# Fitting a minibinder to a DUF4176 domain-containing protein

How can a binder cover an oily surface when charged groups sit right beside it? This site on a DUF4176 domain-containing protein mixed leucine, isoleucine and phenylalanine with aspartate, arginine and histidine. Burying hydrophobic side chains is generally favorable, but stripping water from their polar neighbors has a cost unless they find new partners.

The starting design was a 92-residue minibinder that met the site with its first and third helices. All structures and binding outcomes here were predicted by computation, with no experimental measurements.

Target sequence: MKDLLPIGSVVTLKEGTKRLMIIGRLQQNVRTKKVYDYAGCLWPEGYMDKDSCYVFDHEDIDCLYYIGLQDIEEFNFRFELDEMIKKTSQ

Starting binder: QSLREQIIDQLVNALYEEVKEENPGKDVLTPEDAENVLKQPRIRKIIKRPFNIYYGFAGKDDGLDDDGNITDEVLEKEIAELKELLIERIKQ

Predicted starting complex, target first:
Amino acid sequence: MKDLLPIGSVVTLKEGTKRLMIIGRLQQNVRTKKVYDYAGCLWPEGYMDKDSCYVFDHEDIDCLYYIGLQDIEEFNFRFELDEMIKKTSQ
Amino acid sequence: QSLREQIIDQLVNALYEEVKEENPGKDVLTPEDAENVLKQPRIRKIIKRPFNIYYGFAGKDDGLDDDGNITDEVLEKEIAELKELLIERIKQ
Repeated sequence: MKDLLPIGSVVTLKEGTKRLMIIGRLQQNVRTKKVYDYAGCLWPEGYMDKDSCYVFDHEDIDCLYYIGLQDIEEFNFRFELDEMIKKTSQ
Repeated sequence: QSLREQIIDQLVNALYEEVKEENPGKDVLTPEDAENVLKQPRIRKIIKRPFNIYYGFAGKDDGLDDDGNITDEVLEKEIAELKELLIERIKQ
């Protein structure tokens, strides 16, 4: 089972140098309907509009600069993410 | 604070809250209370996930299996460290 980073994590992608903050997981591109592991906004600018958000997969990440908050509530939500992954892969 | 330190702090805090929730009304928590939480399969899965992330990004590939999960040997090592820290937290 793929272990996704918590929201609030700050990363760079292999294809770029600008830092992104993860704001969503298992995000669907509305045009293509493809589901991506993450949605991120620009760091440190944050979400400003739809054109400042990017979708990408775990394999696209180059560096992890900051891991987001993980508490019991976040860990429990990951079990829900697992169920979503199972349904979409079947 | 390093990535590893962040993960360990987050886990110790979450585990401490779990020990308290499983022992409602108990004024003095014990090392056995920590052990009872840490042996649960659900809790072991919670612990494993942040370390899968850490070992993947820290370049510690020899601690990972072909599926990107830390090995059982690594998991037991990290649980032992968390146990010591959790017990110290309980004593405070």

Each step mutated the binder and compared the variant with the parent sequence, the best design up to that point. Only predicted improvements were carried forward.

## 1. Ile53→Leu and Gly56→Glu

In helix 3, Ile53 rested against target Leu5, while Gly56 had no lasting contact. Relative to the parent sequence, the pair was predicted to benefit binding, and both mutations were kept.

Leu53 touched target Asp3 as well as Leu5, and Glu56 lay against target His58 and hydrogen-bonded to it. Giving the histidine a polar partner plausibly helped, though this step alone could not divide the credit.

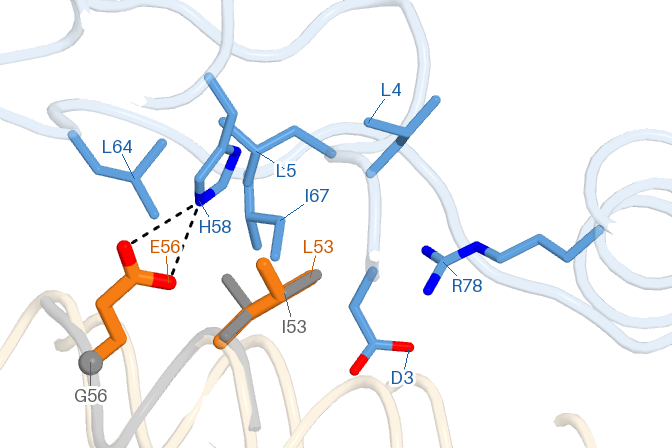
Ile53→Leu and Gly56→Glu, with old side chains in gray, new ones in orange, and target residues including Asp3, Leu5 and His58 in blue. In every panel, a dashed line is a polar contact in that particular model; the text counts only contacts that most of the models share.

## 2. Glu18→Asp

Glu18, in helix 1, only grazed target Ile72. The Glu18→Asp variant was predicted to bind about as well as its parent. The shorter acid brushed the same residue, apparently leaving a marginal contact much as it was.

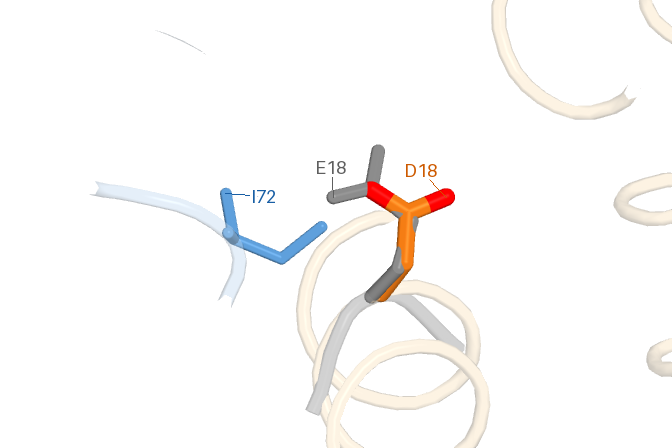
Glu18→Asp beside target Ile72.

## 3. Glu18→Phe and Glu56→Leu

Two acids became hydrophobic: Glu18, at the fringe of target Ile72, and Glu56, the hydrogen-bond partner of target His58. Of the two designs, the better predicted binder was the parent sequence, by far.

Phe18 settled against Ile72, but Leu56 lost the hydrogen bond and hardly reached His58. Packing also disappeared between binder Ala14 and target Ile72, and between binder Arg49 and target Arg78. Losing the histidine bond was a plausible cause, although Phe18 may have contributed.

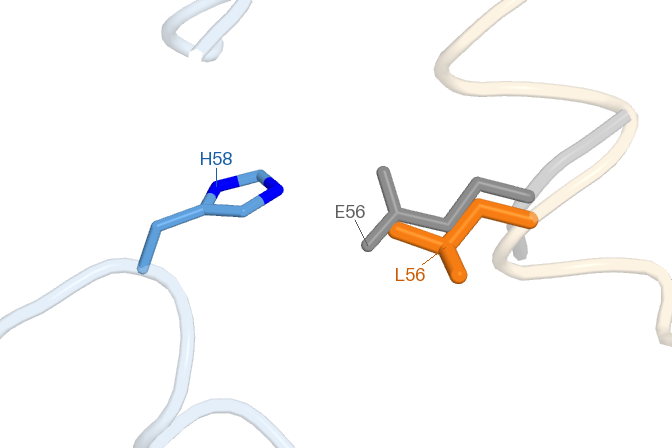
Glu56→Leu beside target His58.

## 4. Arg42→Leu

Arg42, in helix 3, leaned on target Phe79. Arg42→Leu left the modelled interaction essentially undisturbed. Leucine met the same ring, suggesting that this contact did not need a charge. Binder Ala14 lost touch with target Asp71 at no evident cost.

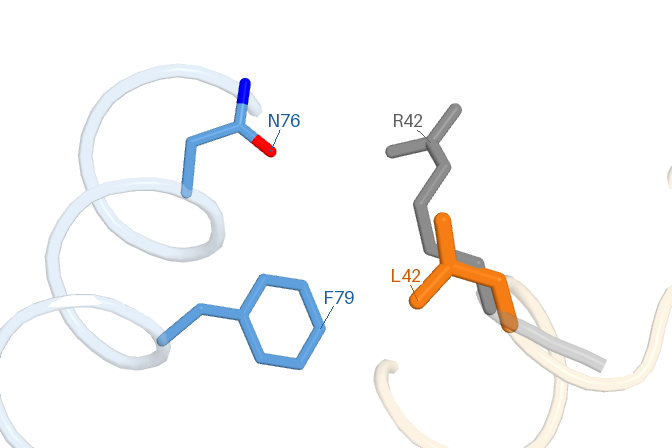
Arg42→Leu with target Asn76 and Phe79.

## 5. Ile7→Met and Asn52→Thr

Ile7 in helix 1 sat against target Ile67, and Asn52 in helix 3 hydrogen-bonded to target Asp3. With both mutations, the binder ranked below the parent sequence in predicted binding.

Met7 left Ile67 and only skimmed target Gln70, while Thr52 made faint contact with Asp3 and no hydrogen bond. Either loss could have explained the decline, which came despite a new contact between binder Leu3 and target Tyr66.

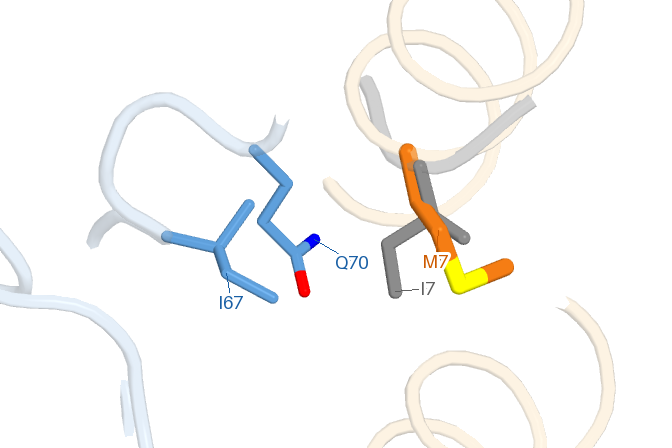
Ile7→Met with target Ile67 and Gln70.

## 6. Arg49→Ser

Arg49, in helix 3, formed salt bridges with target Asp3 and Asp82, but also pressed against the positively charged target Arg78. Arg49→Ser was predicted to be a large improvement, and it joined the parent sequence.

Ser49 hydrogen-bonded to both Asp3 and Arg78 and touched target Phe79, while binder Asn52 added packing against Asp3. A small, neutral hydroxyl can donate and accept hydrogen bonds, so it probably suited these opposite charges while relieving the repulsion. That seemed to outweigh losing the salt bridges and some packing by binder Ala14 and Arg42.

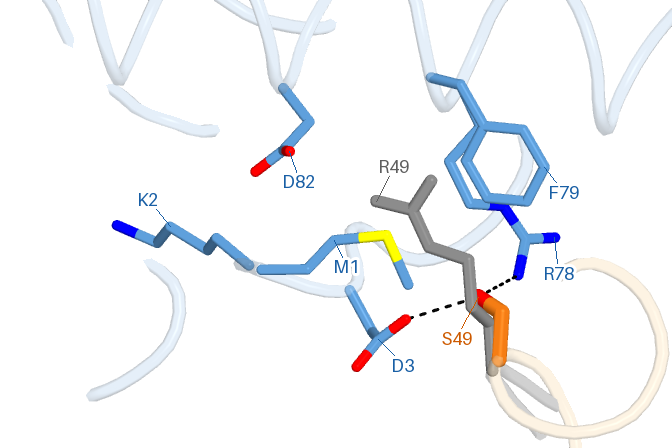
Arg49→Ser among target residues including Asp3, Arg78, Phe79 and Asp82.

## 7. Glu22→Gln

Glu22, in helix 1, had no persistent contact with the target. Removing its charge was computed to be neutral for binding. Gln22 found no partner either, presumably lying too far from the interface to matter.

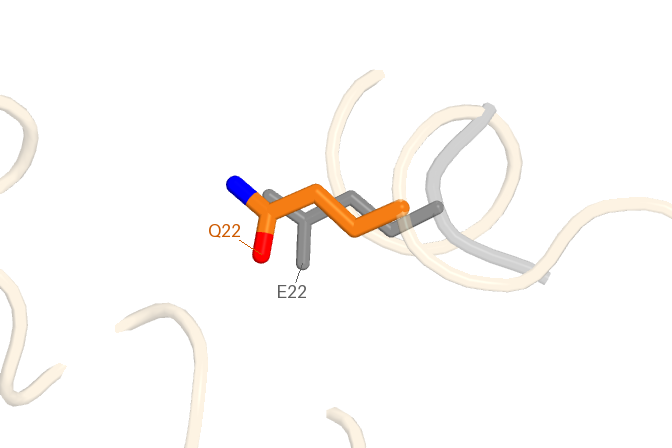
Glu22→Gln, with no target residue near enough to draw.

## 8. Leu53→Ile

This mutation restored the original residue at position 53, where leucine contacted target Asp3 and Leu5. The variant was expected to bind much like its parent, so leucine stayed.

Isoleucine held both contacts. Elsewhere, binder Pro50 gained target Gln70 and binder Lys45 lost target Met1. The two isomers looked interchangeable in this background, pointing to Glu56 as the likelier source of the gain in step 1.

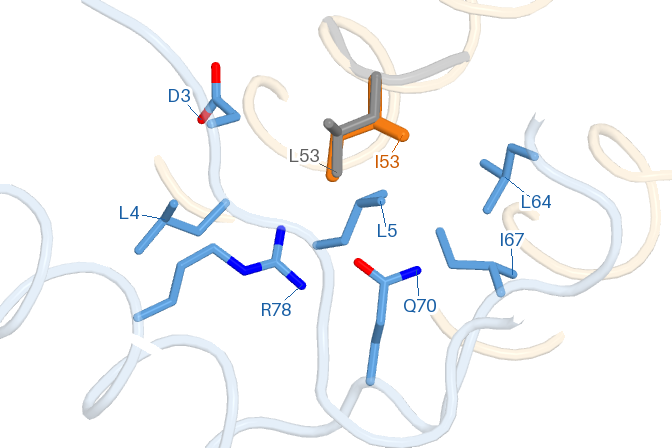
Leu53→Ile with nearby target residues including Asp3, Leu5 and Gln70.

## 9. Asn52→Leu

Asn52 nestled against target Asp3 and hydrogen-bonded to it. Between the parent sequence and the Asn52→Leu variant, the prediction favored the parent.

Leu52 scarcely touched Asp3, and the contacts of binder Pro50 and Lys45 shifted as in step 8. Leucine is close to asparagine in size but offers a carboxylate no hydrogen bond. Threonine had also lost this bond, making it the likely common cause.

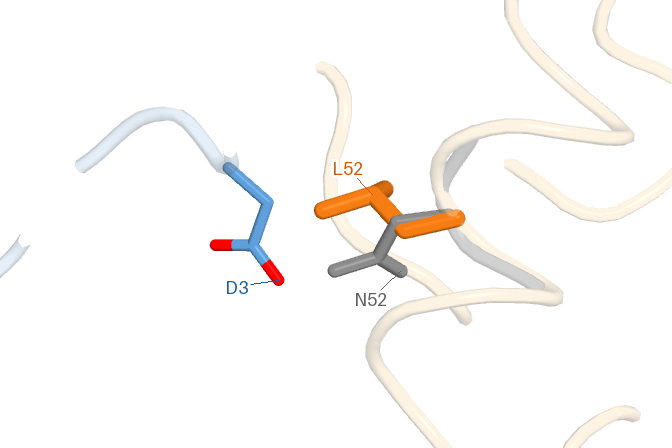
Asn52→Leu beside target Asp3.

## 10. Phe57→Val

From helix 3, Phe57 reached into a cluster of target Leu5, His58, Ile61 and Leu64. Phe57→Val severely undermined the modelled interaction.

Valine retained only Leu64, and binder Lys45 and Asn52 lost their packing against target Met1 and Asp3, respectively. Although hydrophobic, valine was probably too small to span the surface the ring had covered.

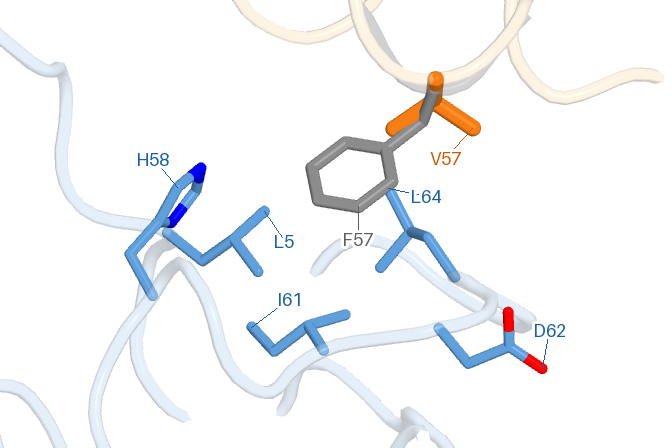
Phe57→Val with target Leu5, His58, Ile61, Asp62 and Leu64.

## 11. Pro50→Ala

Pro50 lay within helix 3, against target Phe75. With Pro50→Ala, the binder was predicted to rank above the parent sequence, and it became the new parent.

Ala50 touched the same ring, so the contacts did not explain the gain. One possibility was a more regular helix, since alanine supplies the backbone NH that proline lacks.

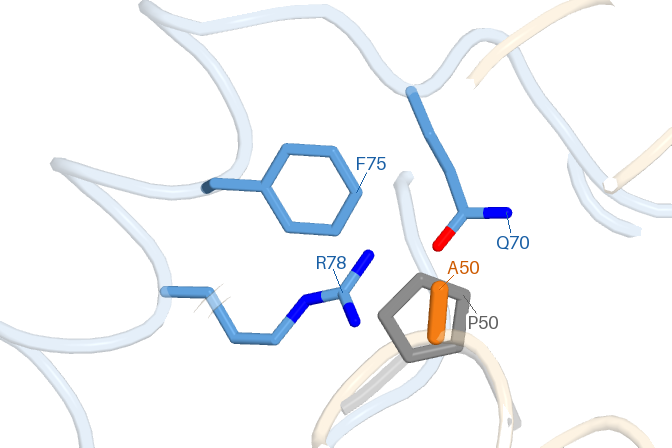
Pro50→Ala with target Gln70, Phe75 and Arg78.

## 12. Leu3→Phe

Leu3, early in helix 1, covered target Leu64 and Ile67. Leu3→Phe was predicted to be a wash. The ring met the same partners, suggesting that leucine already supplied enough hydrophobic surface.

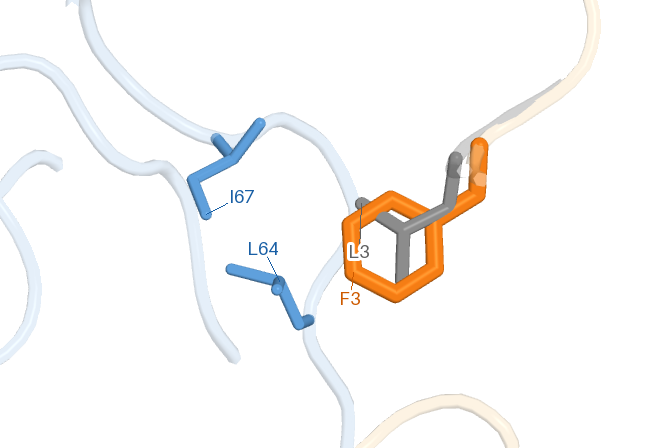
Leu3→Phe with target Leu64 and Ile67.

## 13. Ile46→Met

Ile46, in helix 3, sat against target Phe75 and Phe79. Relative to the parent sequence, Ile46→Met was computed to be neutral for binding.

Methionine kept both rings and reached target Ile72, while binder Gln6 and Gln10 picked up target Tyr66 and Leu69, respectively. The cost of ordering a more flexible side chain may have offset the added contact.

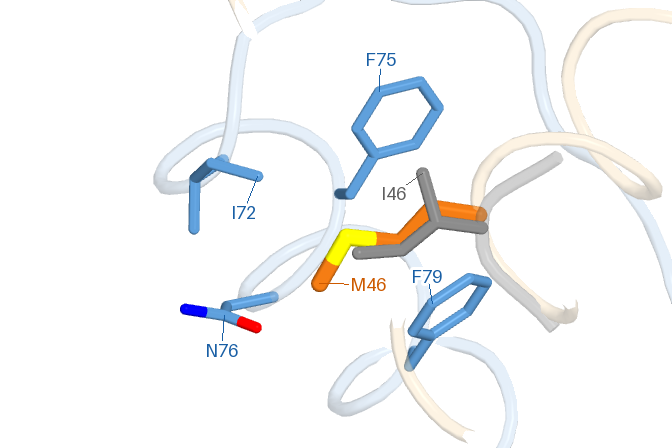
Ile46→Met with target Ile72, Phe75, Asn76 and Phe79.

## 14. Ser49→Ala and Glu56→Arg

Ser49 hydrogen-bonded to target Asp3 and Arg78, and Glu56 to target His58. The double variant was predicted to bind far worse.

All of those bonds vanished. Ala49 lay against target Phe75 and Phe79, while Arg56 turned to the backbone of target Met1 and Lys2 and formed a salt bridge with Asp3. These new interactions apparently could not replace the old ones, though neither mutation could be blamed alone.

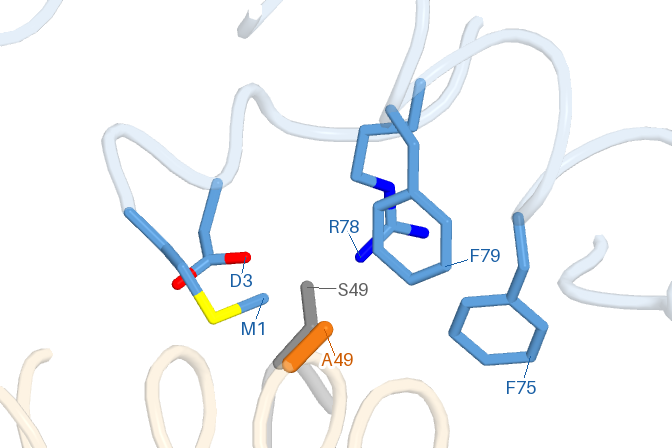
Ser49→Ala with target Met1, Asp3, Phe75, Arg78 and Phe79.

## 15. Arg42→Phe

In the current parent sequence, Arg42 no longer held a stable target contact. Neither the parent nor the Arg42→Phe variant emerged as the better predicted binder. Phe42 reached target Phe79, but as with leucine earlier, hydrophobic contact from this position seemed to add little.

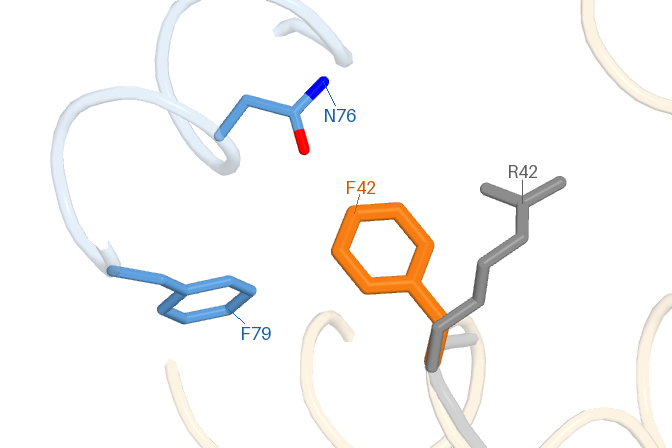
Arg42→Phe with target Asn76 and Phe79.

## 16. Lys45→Arg

Lys45, in helix 3, lay along target Met1 and Phe79. The computed interaction was largely unaffected by Lys45→Arg.

Arginine kept those contacts and added a salt bridge to target Asp82, but also approached target Lys86, and binder Asn52 lost its packing against target Asp3. The gains and penalties may have cancelled.

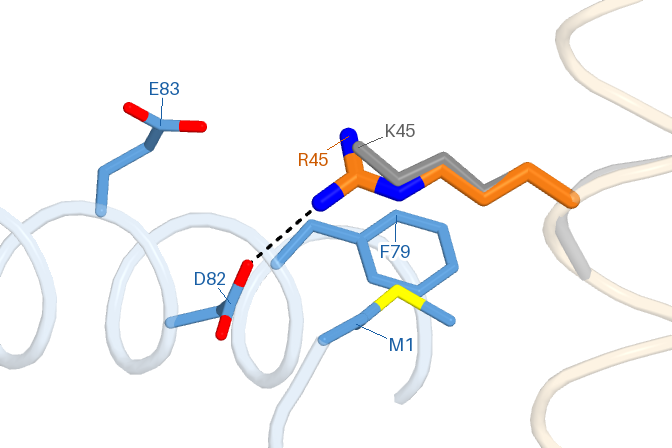
Lys45→Arg with target Met1, Phe79, Asp82 and Glu83.

## What this target wants from a binder

The best design came from step 11 and carried Arg49→Ser, Pro50→Ala, Ile53→Leu and Gly56→Glu. It was predicted to bind far better than the start, with a confidently modelled interface.

Final binder: QSLREQIIDQLVNALYEEVKEENPGKDVLTPEDAENVLKQPRIRKIIKSAFNLYYEFAGKDDGLDDDGNITDEVLEKEIAELKELLIERIKQ

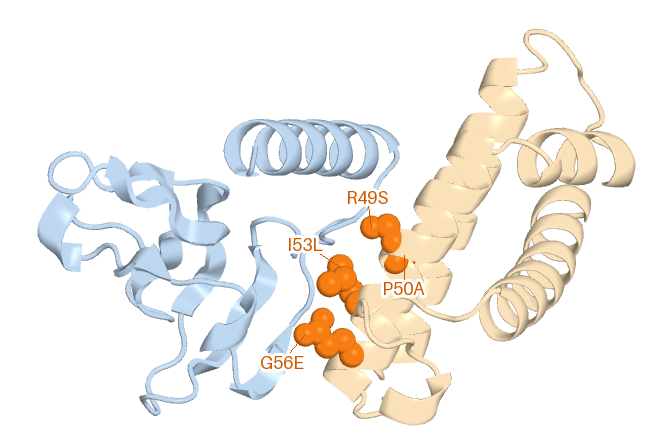
The final complex, with the target in pale blue, the binder in pale orange, and side chains that differ from the start as orange spheres.

The predictions favored a broad hydrophobic face, with a large ring at binder position 57 spanning target Leu5, His58, Ile61 and Leu64. Binder Leu3 and Ile7 covered target Ile67, while binder Leu11, Ile46 and Ala50 gathered around target Phe75. Alanine was preferred to proline at 50, and positions 3, 46 and 53 tolerated the hydrophobic alternatives tried.

They also favored well-matched polar partners: Ser49 for target Asp3 and Arg78, Asn52 for Asp3 and, on less direct evidence, Glu56 for target His58. Binder Gln10 hydrogen-bonded to target Gln70 and the Gly68 backbone, but was never varied.

The predictions argued against shrinking Phe57, giving up the hydrogen bonds at 49, 52 and 56, or placing arginine at 49 beside target Arg78. Extra packing or an added salt bridge did not reliably improve predicted binding. Side chains fared best when they suited all of their neighbors.